# Fitting a minibinder to a Veillonella DUF4178 protein

A tyrosine sits on a strand of this target, a DUF4178 domain-containing protein from Veillonella, with a phenylalanine and several arginines nearby. Against that surface lie two helices of an 82-residue minibinder. All structures and binding outcomes here are computed predictions, with nothing measured.

The target sequence, possibly one domain of the protein: MKFNYGDTLRIRNELYTILGKIRYIDTHRRIWYKYKLVKHKNNAEFWISWNEKRDVYQFTKLCGKVIPSDMNVVHRSYQMAIGTRGDIDIDIGAFSRYEEYEDDKGTHILTIEKRVHTTEYSKGVYVDKKYVLLESNAEITKPILDKMDTVKKVRFIGPIIWFLANFFKNK

The starting binder: GKLTIPQLKTRLATLNKGMAITDKKLDAVDRKIDALEAAGGDDPKNKKKIAEDQAIVAKLFPILASRFKMHVITDAELQAQQ

Binder residues are given by position, so a name such as Y78 always means a target residue. Each mutant is built from the reference, the best design so far, and compared with it.

## 1. Position 77

Suppose we introduce E to Q at position 77. What happens to binding? It is predicted to stay put. Neither side chain makes steady contact with the target from this spot on the second helix, which probably explains why the charge is dispensable.

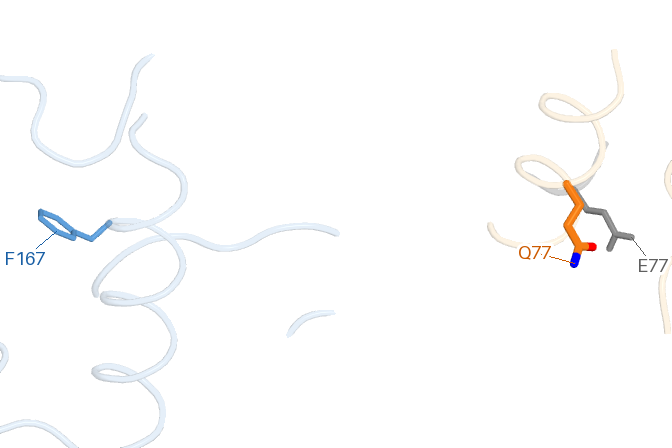
E to Q at position 77 near F167, with the old side chain gray, the new one orange and target residues blue. In every panel, a dashed line is a polar contact in that particular model; the text goes by what most predictions agree on, which may be fewer bonds.

## 2. Positions 37 and 75

Does E to D at position 37, with D to E at position 75, favour binding or disfavour it? Neither, the prediction suggests. On the first helix, the shorter acid at 37 still pairs with K65 and rests against I67. The longer acid at 75 now reaches R29, to no evident net benefit.

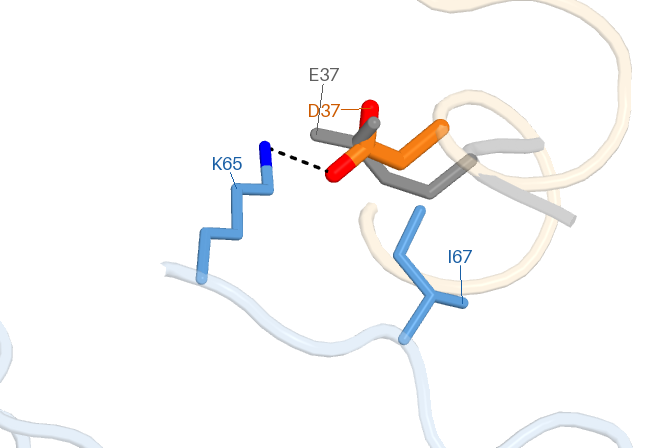
E to D at position 37, with K65 and I67.

## 3. Positions 26 and 77

Were the binder to carry L to Q at position 26 and E to A at position 77, how would it fare? It is predicted to do worse than the reference. Glutamine keeps leucine's contact with Y78 and adds a hydrogen bond, but the phenylalanine at 61 loses touch with that ring. Since position 77 still makes no steady contact, a less hydrophobic cover for Y78 is the likelier cause.

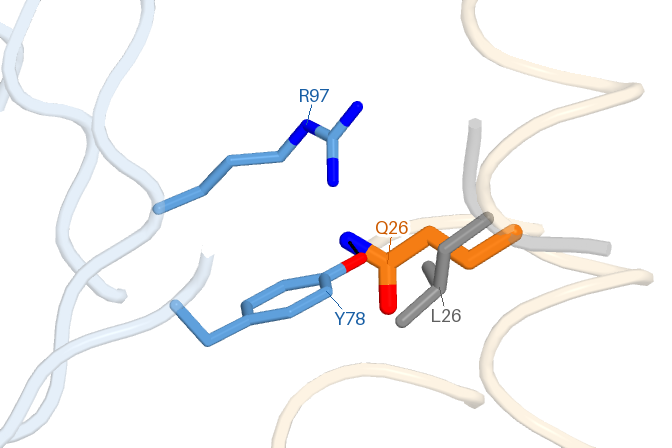
L to Q at position 26, with Y78 and R97.

## 4. Positions 65 and 69

A to V at position 65 with K to E at position 69 makes a better binder: agree or disagree? Disagree; predicted binding is far worse, and no reliable pose emerges. In the reference, the alanine lies against F95 and the lysine against M80. Branched valine may suit the helix poorly, or the charge reversal may hurt; the pair cannot tell us which.

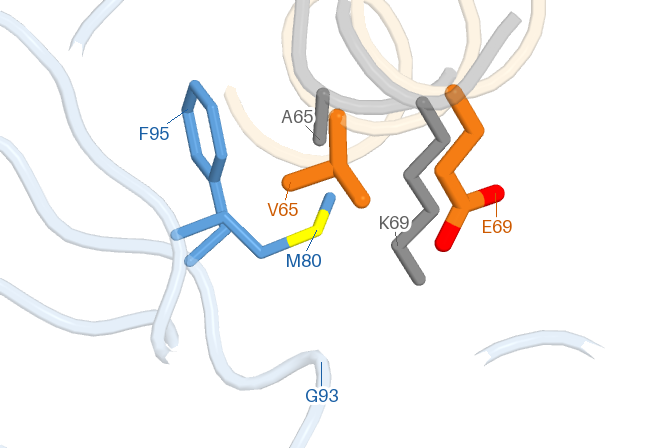
A to V at position 65 and K to E at position 69, with M80, G93 and F95.

## 5. Positions 30 and 61

Does D to N at position 30, with F to Y at position 61, strengthen the binder's hold? No, predicted binding gets far weaker, and the binder cannot be placed with confidence. The aspartate forms a salt bridge with R97 in the reference, while the phenylalanine nestles among Y78, F95, S96 and V116. This mutant both removes a charge and adds a hydroxyl to a well-surrounded ring.

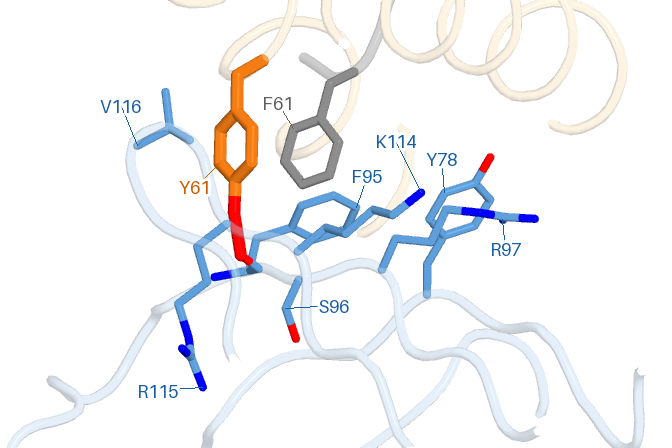
F to Y at position 61, with Y78, F95, R97 and V116.

## 6. Position 37

Does E to V at position 37 affect binding? It seems to: predicted binding weakens. Valine still touches I67 but cannot pair with K65. Aspartate keeps that salt bridge and is tolerated, so the negative charge appears to be what counts in this pose.

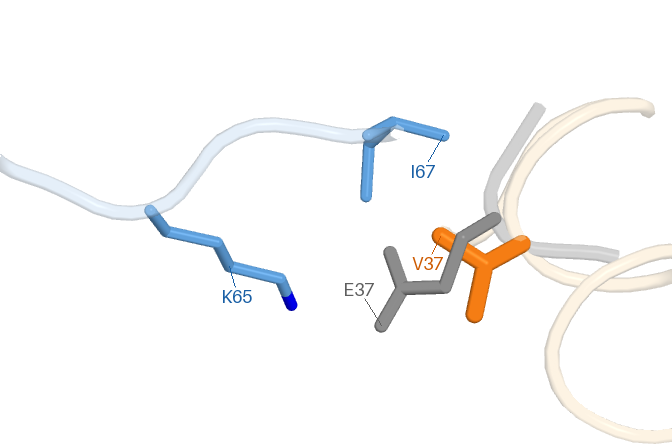
E to V at position 37, with K65 and I67.

## 7. Position 30

What happens if we introduce D to N at position 30 alone? Predicted binding holds steady. Asparagine only grazes Y78, R97 and K114. Losing the R97 salt bridge may be offset by relief from the like-charged E99 and by a new bridge from position 34 to K114. This points to the tyrosine at 61, alone or in combination, as the trouble in mutant 5.

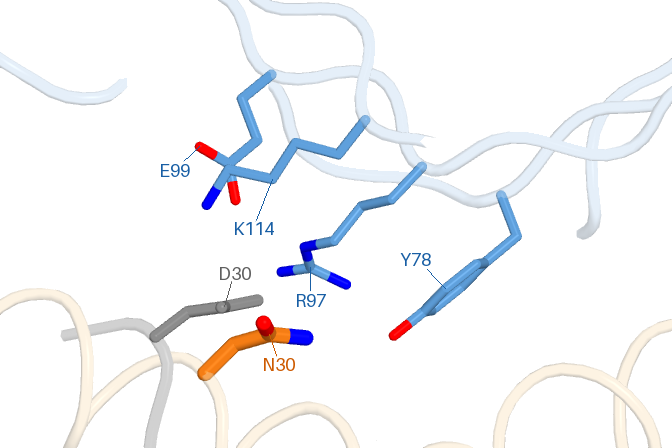
D to N at position 30, with Y78, R97, E99 and K114.

## 8. Positions 65 and 71

Does A to E at position 65, with H to W at position 71, favour binding? It favours it greatly in the prediction, and this mutant becomes the reference. Glutamate keeps alanine's contact with F95, while tryptophan trades histidine's hydrogen bond to R29 for packing against T27 in a target loop. The pose shifts, bringing the methionine at 19 onto Y78. The larger ring may offer useful surface, but neither mutation is tested alone.

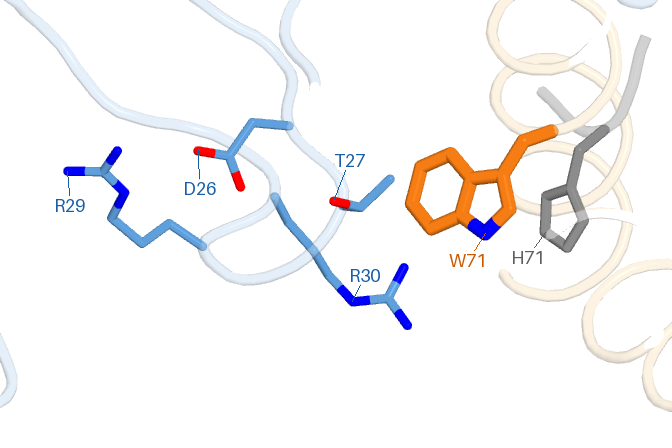
H to W at position 71, with D26, T27, R29 and R30.

## 9. Positions 23 and 64

How would the binder fare with D to N at position 23 and L to V at position 64? Far worse than the reference, by prediction. Asparagine replaces salt bridges to R76 and R97 with a hydrogen bond to Y78. Valine stays on Y78 and F95 but no longer reaches R97, and the pose moves. Either mutation could be responsible.

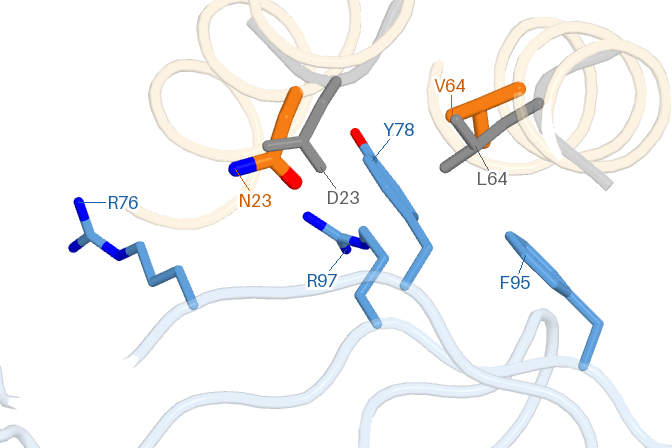
D to N at position 23 and L to V at position 64, with R76, Y78, F95 and R97.

## 10. Positions 23 and 64 again

Would you agree that D to E at position 23, with L to A at position 64, makes a better binder? The prediction disagrees; it is about equal. Glutamate also gives up both salt bridges, making a backbone hydrogen bond with Y78, and alanine touches only Y78. In the shifted pose, positions 71 and 72 reach R29 and M80, which may compensate. Lost bridges and a smaller side chain therefore cannot by themselves explain mutant 9.

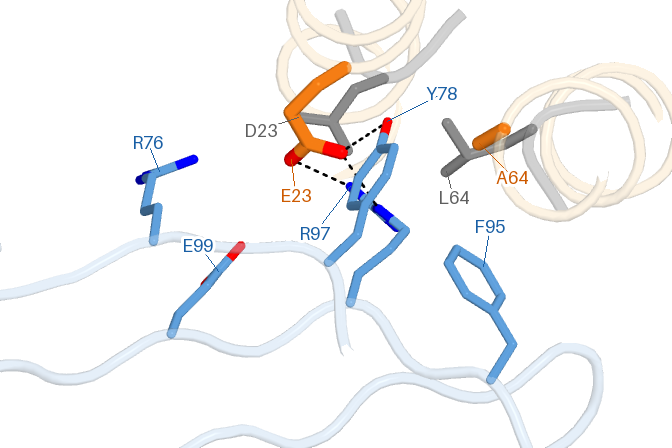
D to E at position 23 and L to A at position 64, with R76, Y78, F95 and R97.

## 11. Position 61

Does F to E at position 61 strengthen the hold? No, predicted binding stays roughly where it is. The ring's packing against F95, K114, R115 and V116 gives way to a salt bridge with R97. The binder resettles, and the acids at 23 and 27 let go of that arginine. One arrangement seems about as good as the other.

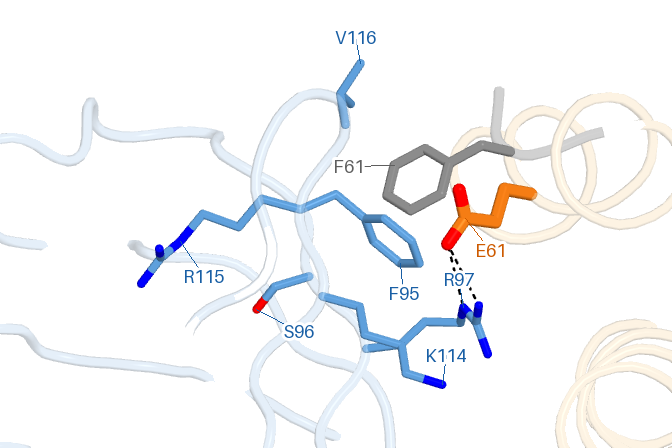
F to E at position 61, with F95, R97, K114, R115 and V116.

## 12. Positions 23 and 65

Does D to W at position 23, with E to T at position 65, affect binding? It seems to: predicted binding weakens sharply, leaving no trustworthy pose. A bulky ring replaces the acid between R76 and R97, and a branched side chain replaces the glutamate on F95. As in mutant 4, branching at 65 is a suspect, but again it comes with another mutation.

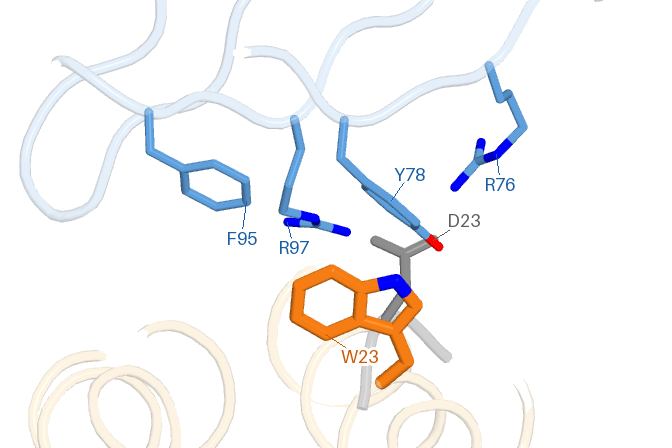
D to W at position 23, laid onto the earlier design's pose, with R76, Y78, F95 and R97.

## 13. Positions 30 and 64

Suppose we introduce D to K at position 30 and L to F at position 64. What happens? Predicted binding falls steeply. Aspartate's salt bridges to R97 and K114 vanish, and lysine ends up beside the like-charged R76. Phenylalanine keeps Y78 and F95, trading R97 for T27 as the pose changes. Repulsion and crowding are both plausible.

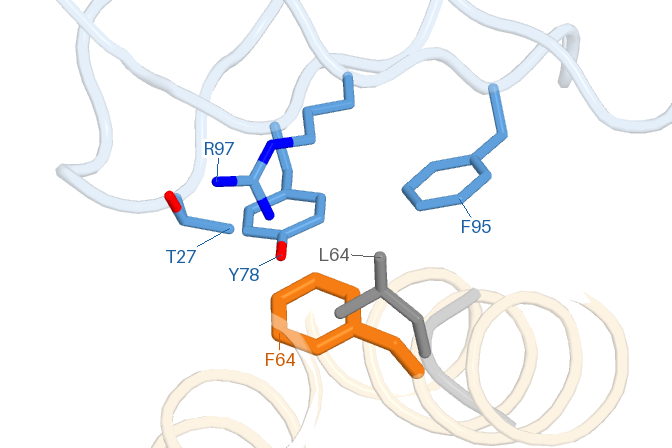
L to F at position 64, with T27, Y78, F95 and R97.

## 14. Positions 61 and 65

Does F to L at position 61, with E to D at position 65, favour binding or disfavour it? The prediction strongly disfavours it. Leucine keeps F95, R97 and V116 but loses K114 and R115, without the salt bridge glutamate offers. Aspartate still touches F95, though it is generally a poorer helix former. The contacts change too little to explain so large a drop.

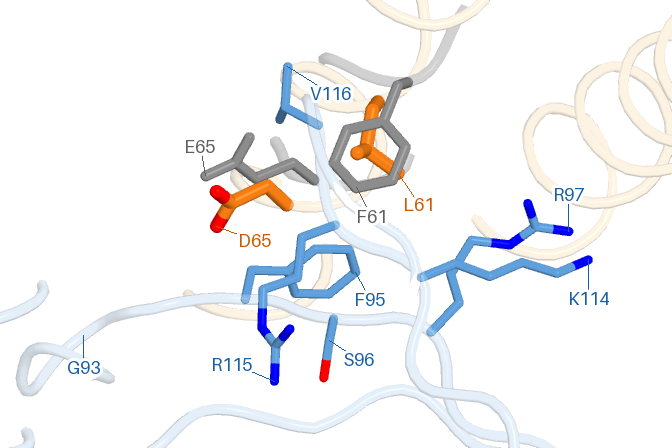
F to L at position 61 and E to D at position 65, with F95, R97, K114, R115 and V116.

## 15. Positions 61 and 68

Were the binder to carry F to E at position 61 and F to L at position 68, how would it fare? It is predicted to do better, and becomes the reference. Glutamate leaves the F95 and V116 patch to hydrogen-bond with Y78 and pair with R97. Leucine retains T27, Q79, M80 and F95, gives up I25 and Y78, and gains D26. The pose shifts, and the asparagine at 16 bonds to R29. Because glutamate alone is neutral, the gain appears to need the leucine, perhaps because it lets the helices settle differently.

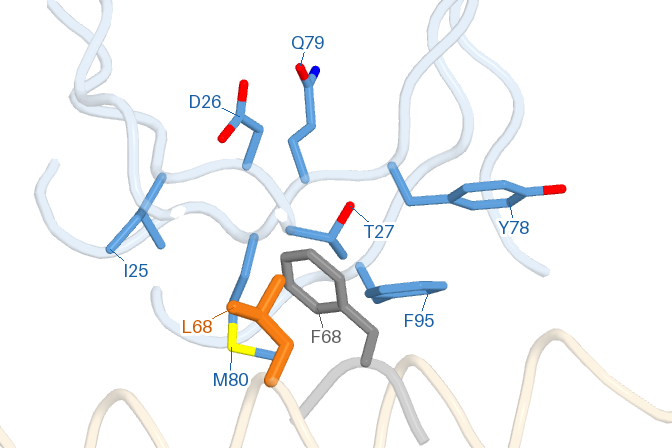
F to L at position 68, with I25, D26, T27, Y78, Q79, M80 and F95.

## 16. Position 23

D to K at position 23 makes a better binder: agree or disagree? Agree, it is predicted to bind better, and it becomes the reference. By this stage the aspartate has no salt bridges, only a hydrogen bond to T27. Lysine instead lies against Y78 and bonds to the backbone of R76. Its length probably lets it reach a carbonyl oxygen, which welcomes a positive charge even on an arginine.

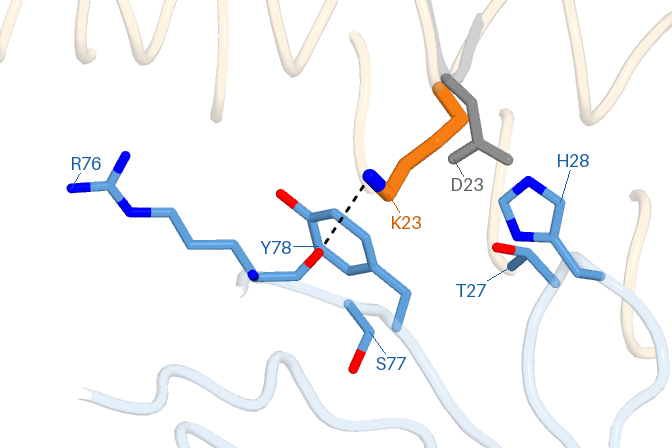
D to K at position 23, the old binder laid onto the new pose, with T27, R76 and Y78.

## 17. Positions 30 and 61

Does D to I at position 30, with E to H at position 61, strengthen the hold? No, predicted binding gets much weaker. Both acids pair with R97 in the reference, and neither replacement can. Isoleucine merely rests on it, while histidine leaves Y78 for F95 and V116. The pose shifts and the lysine at 23 loses its backbone bond. A new bridge from position 27 to R97 is apparently not enough.

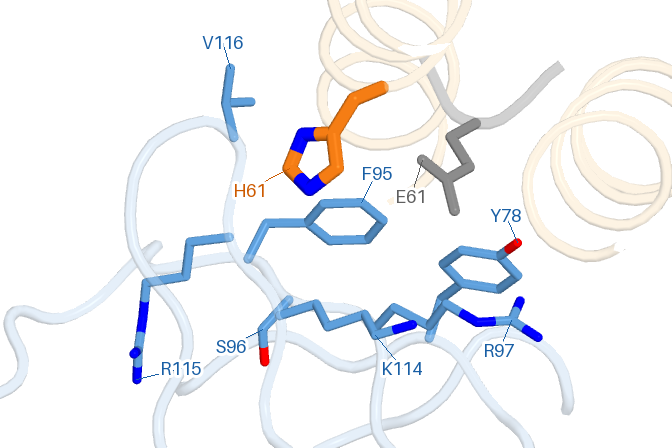
E to H at position 61, with Y78, F95, R97 and V116.

## 18. Positions 61 and 68

Does E to F at position 61, with L to F at position 68, affect binding? It seems to: predicted binding weakens. The ring at 61 returns to F95 and V116, giving up the bonds to Y78 and R97, and the ring at 68 regains I25. As the binder moves, position 16 stops packing against R29 and position 23 loses its bond to R76. This supports glutamate and leucine as a pair, now with the lysine present.

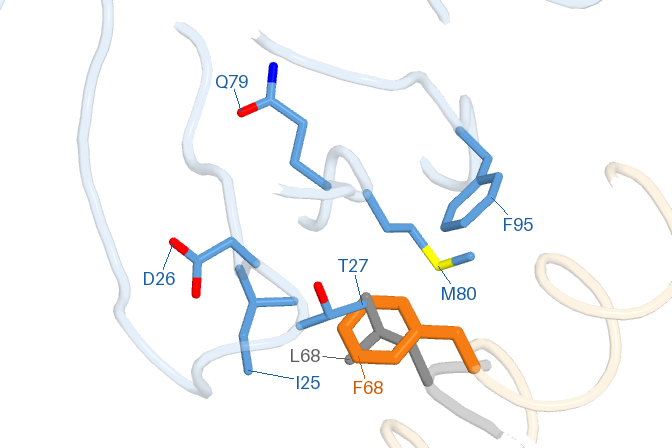
L to F at position 68, with I25, D26, T27, M80 and F95.

## What this target wants

The best design is mutant 16, predicted to bind far better than the start, with a confidently modelled interface. It carries D to K at position 23, F to E at position 61, A to E at position 65, F to L at position 68 and H to W at position 71.

Its sequence: GKLTIPQLKTRLATLNKGMAITKKKLDAVDRKIDALEAAGGDDPKNKKKIAEDQAIVAKLEPILESRLKMWVITDAELQAQQ

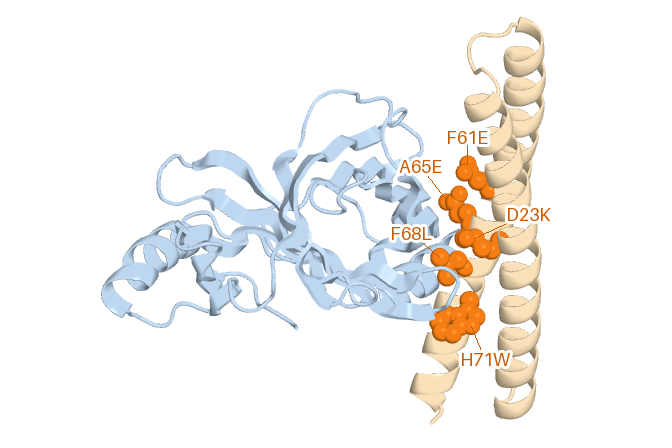
The final complex, with the target pale blue, the binder pale orange and side chains that differ from the start as orange spheres.

The predictions favour covering the strand residues Y78, M80 and F95 with medium-sized hydrophobic side chains: leucines at positions 26, 64 and 68. Glutamate at 65 adjoins F95, and tryptophan at 71 ends up against I25 and R29, though their benefit is seen only together. Positions 72, 73 and 76, never mutated, extend the nonpolar contact to I82 and the helix bearing I160, F163 and L164.

Around this core, the predictions favour acids facing the arginines, with positions 30 and 61 pairing with R97 and position 34 with R76. Lysine at 23 suits the final pose by reaching the backbone of R76. The acid at 37 helps in the starting pose but lies outside the final interface.

They disfavour tyrosine at 61, and restoring phenylalanine at both 61 and 68. Branched residues or aspartate at 65, lysine or isoleucine at 30, and valine or phenylalanine at 64 also deserve caution, though each is seen only alongside another mutation. Because the modelled pose shifts so readily, judge each side chain in the company of its current neighbours.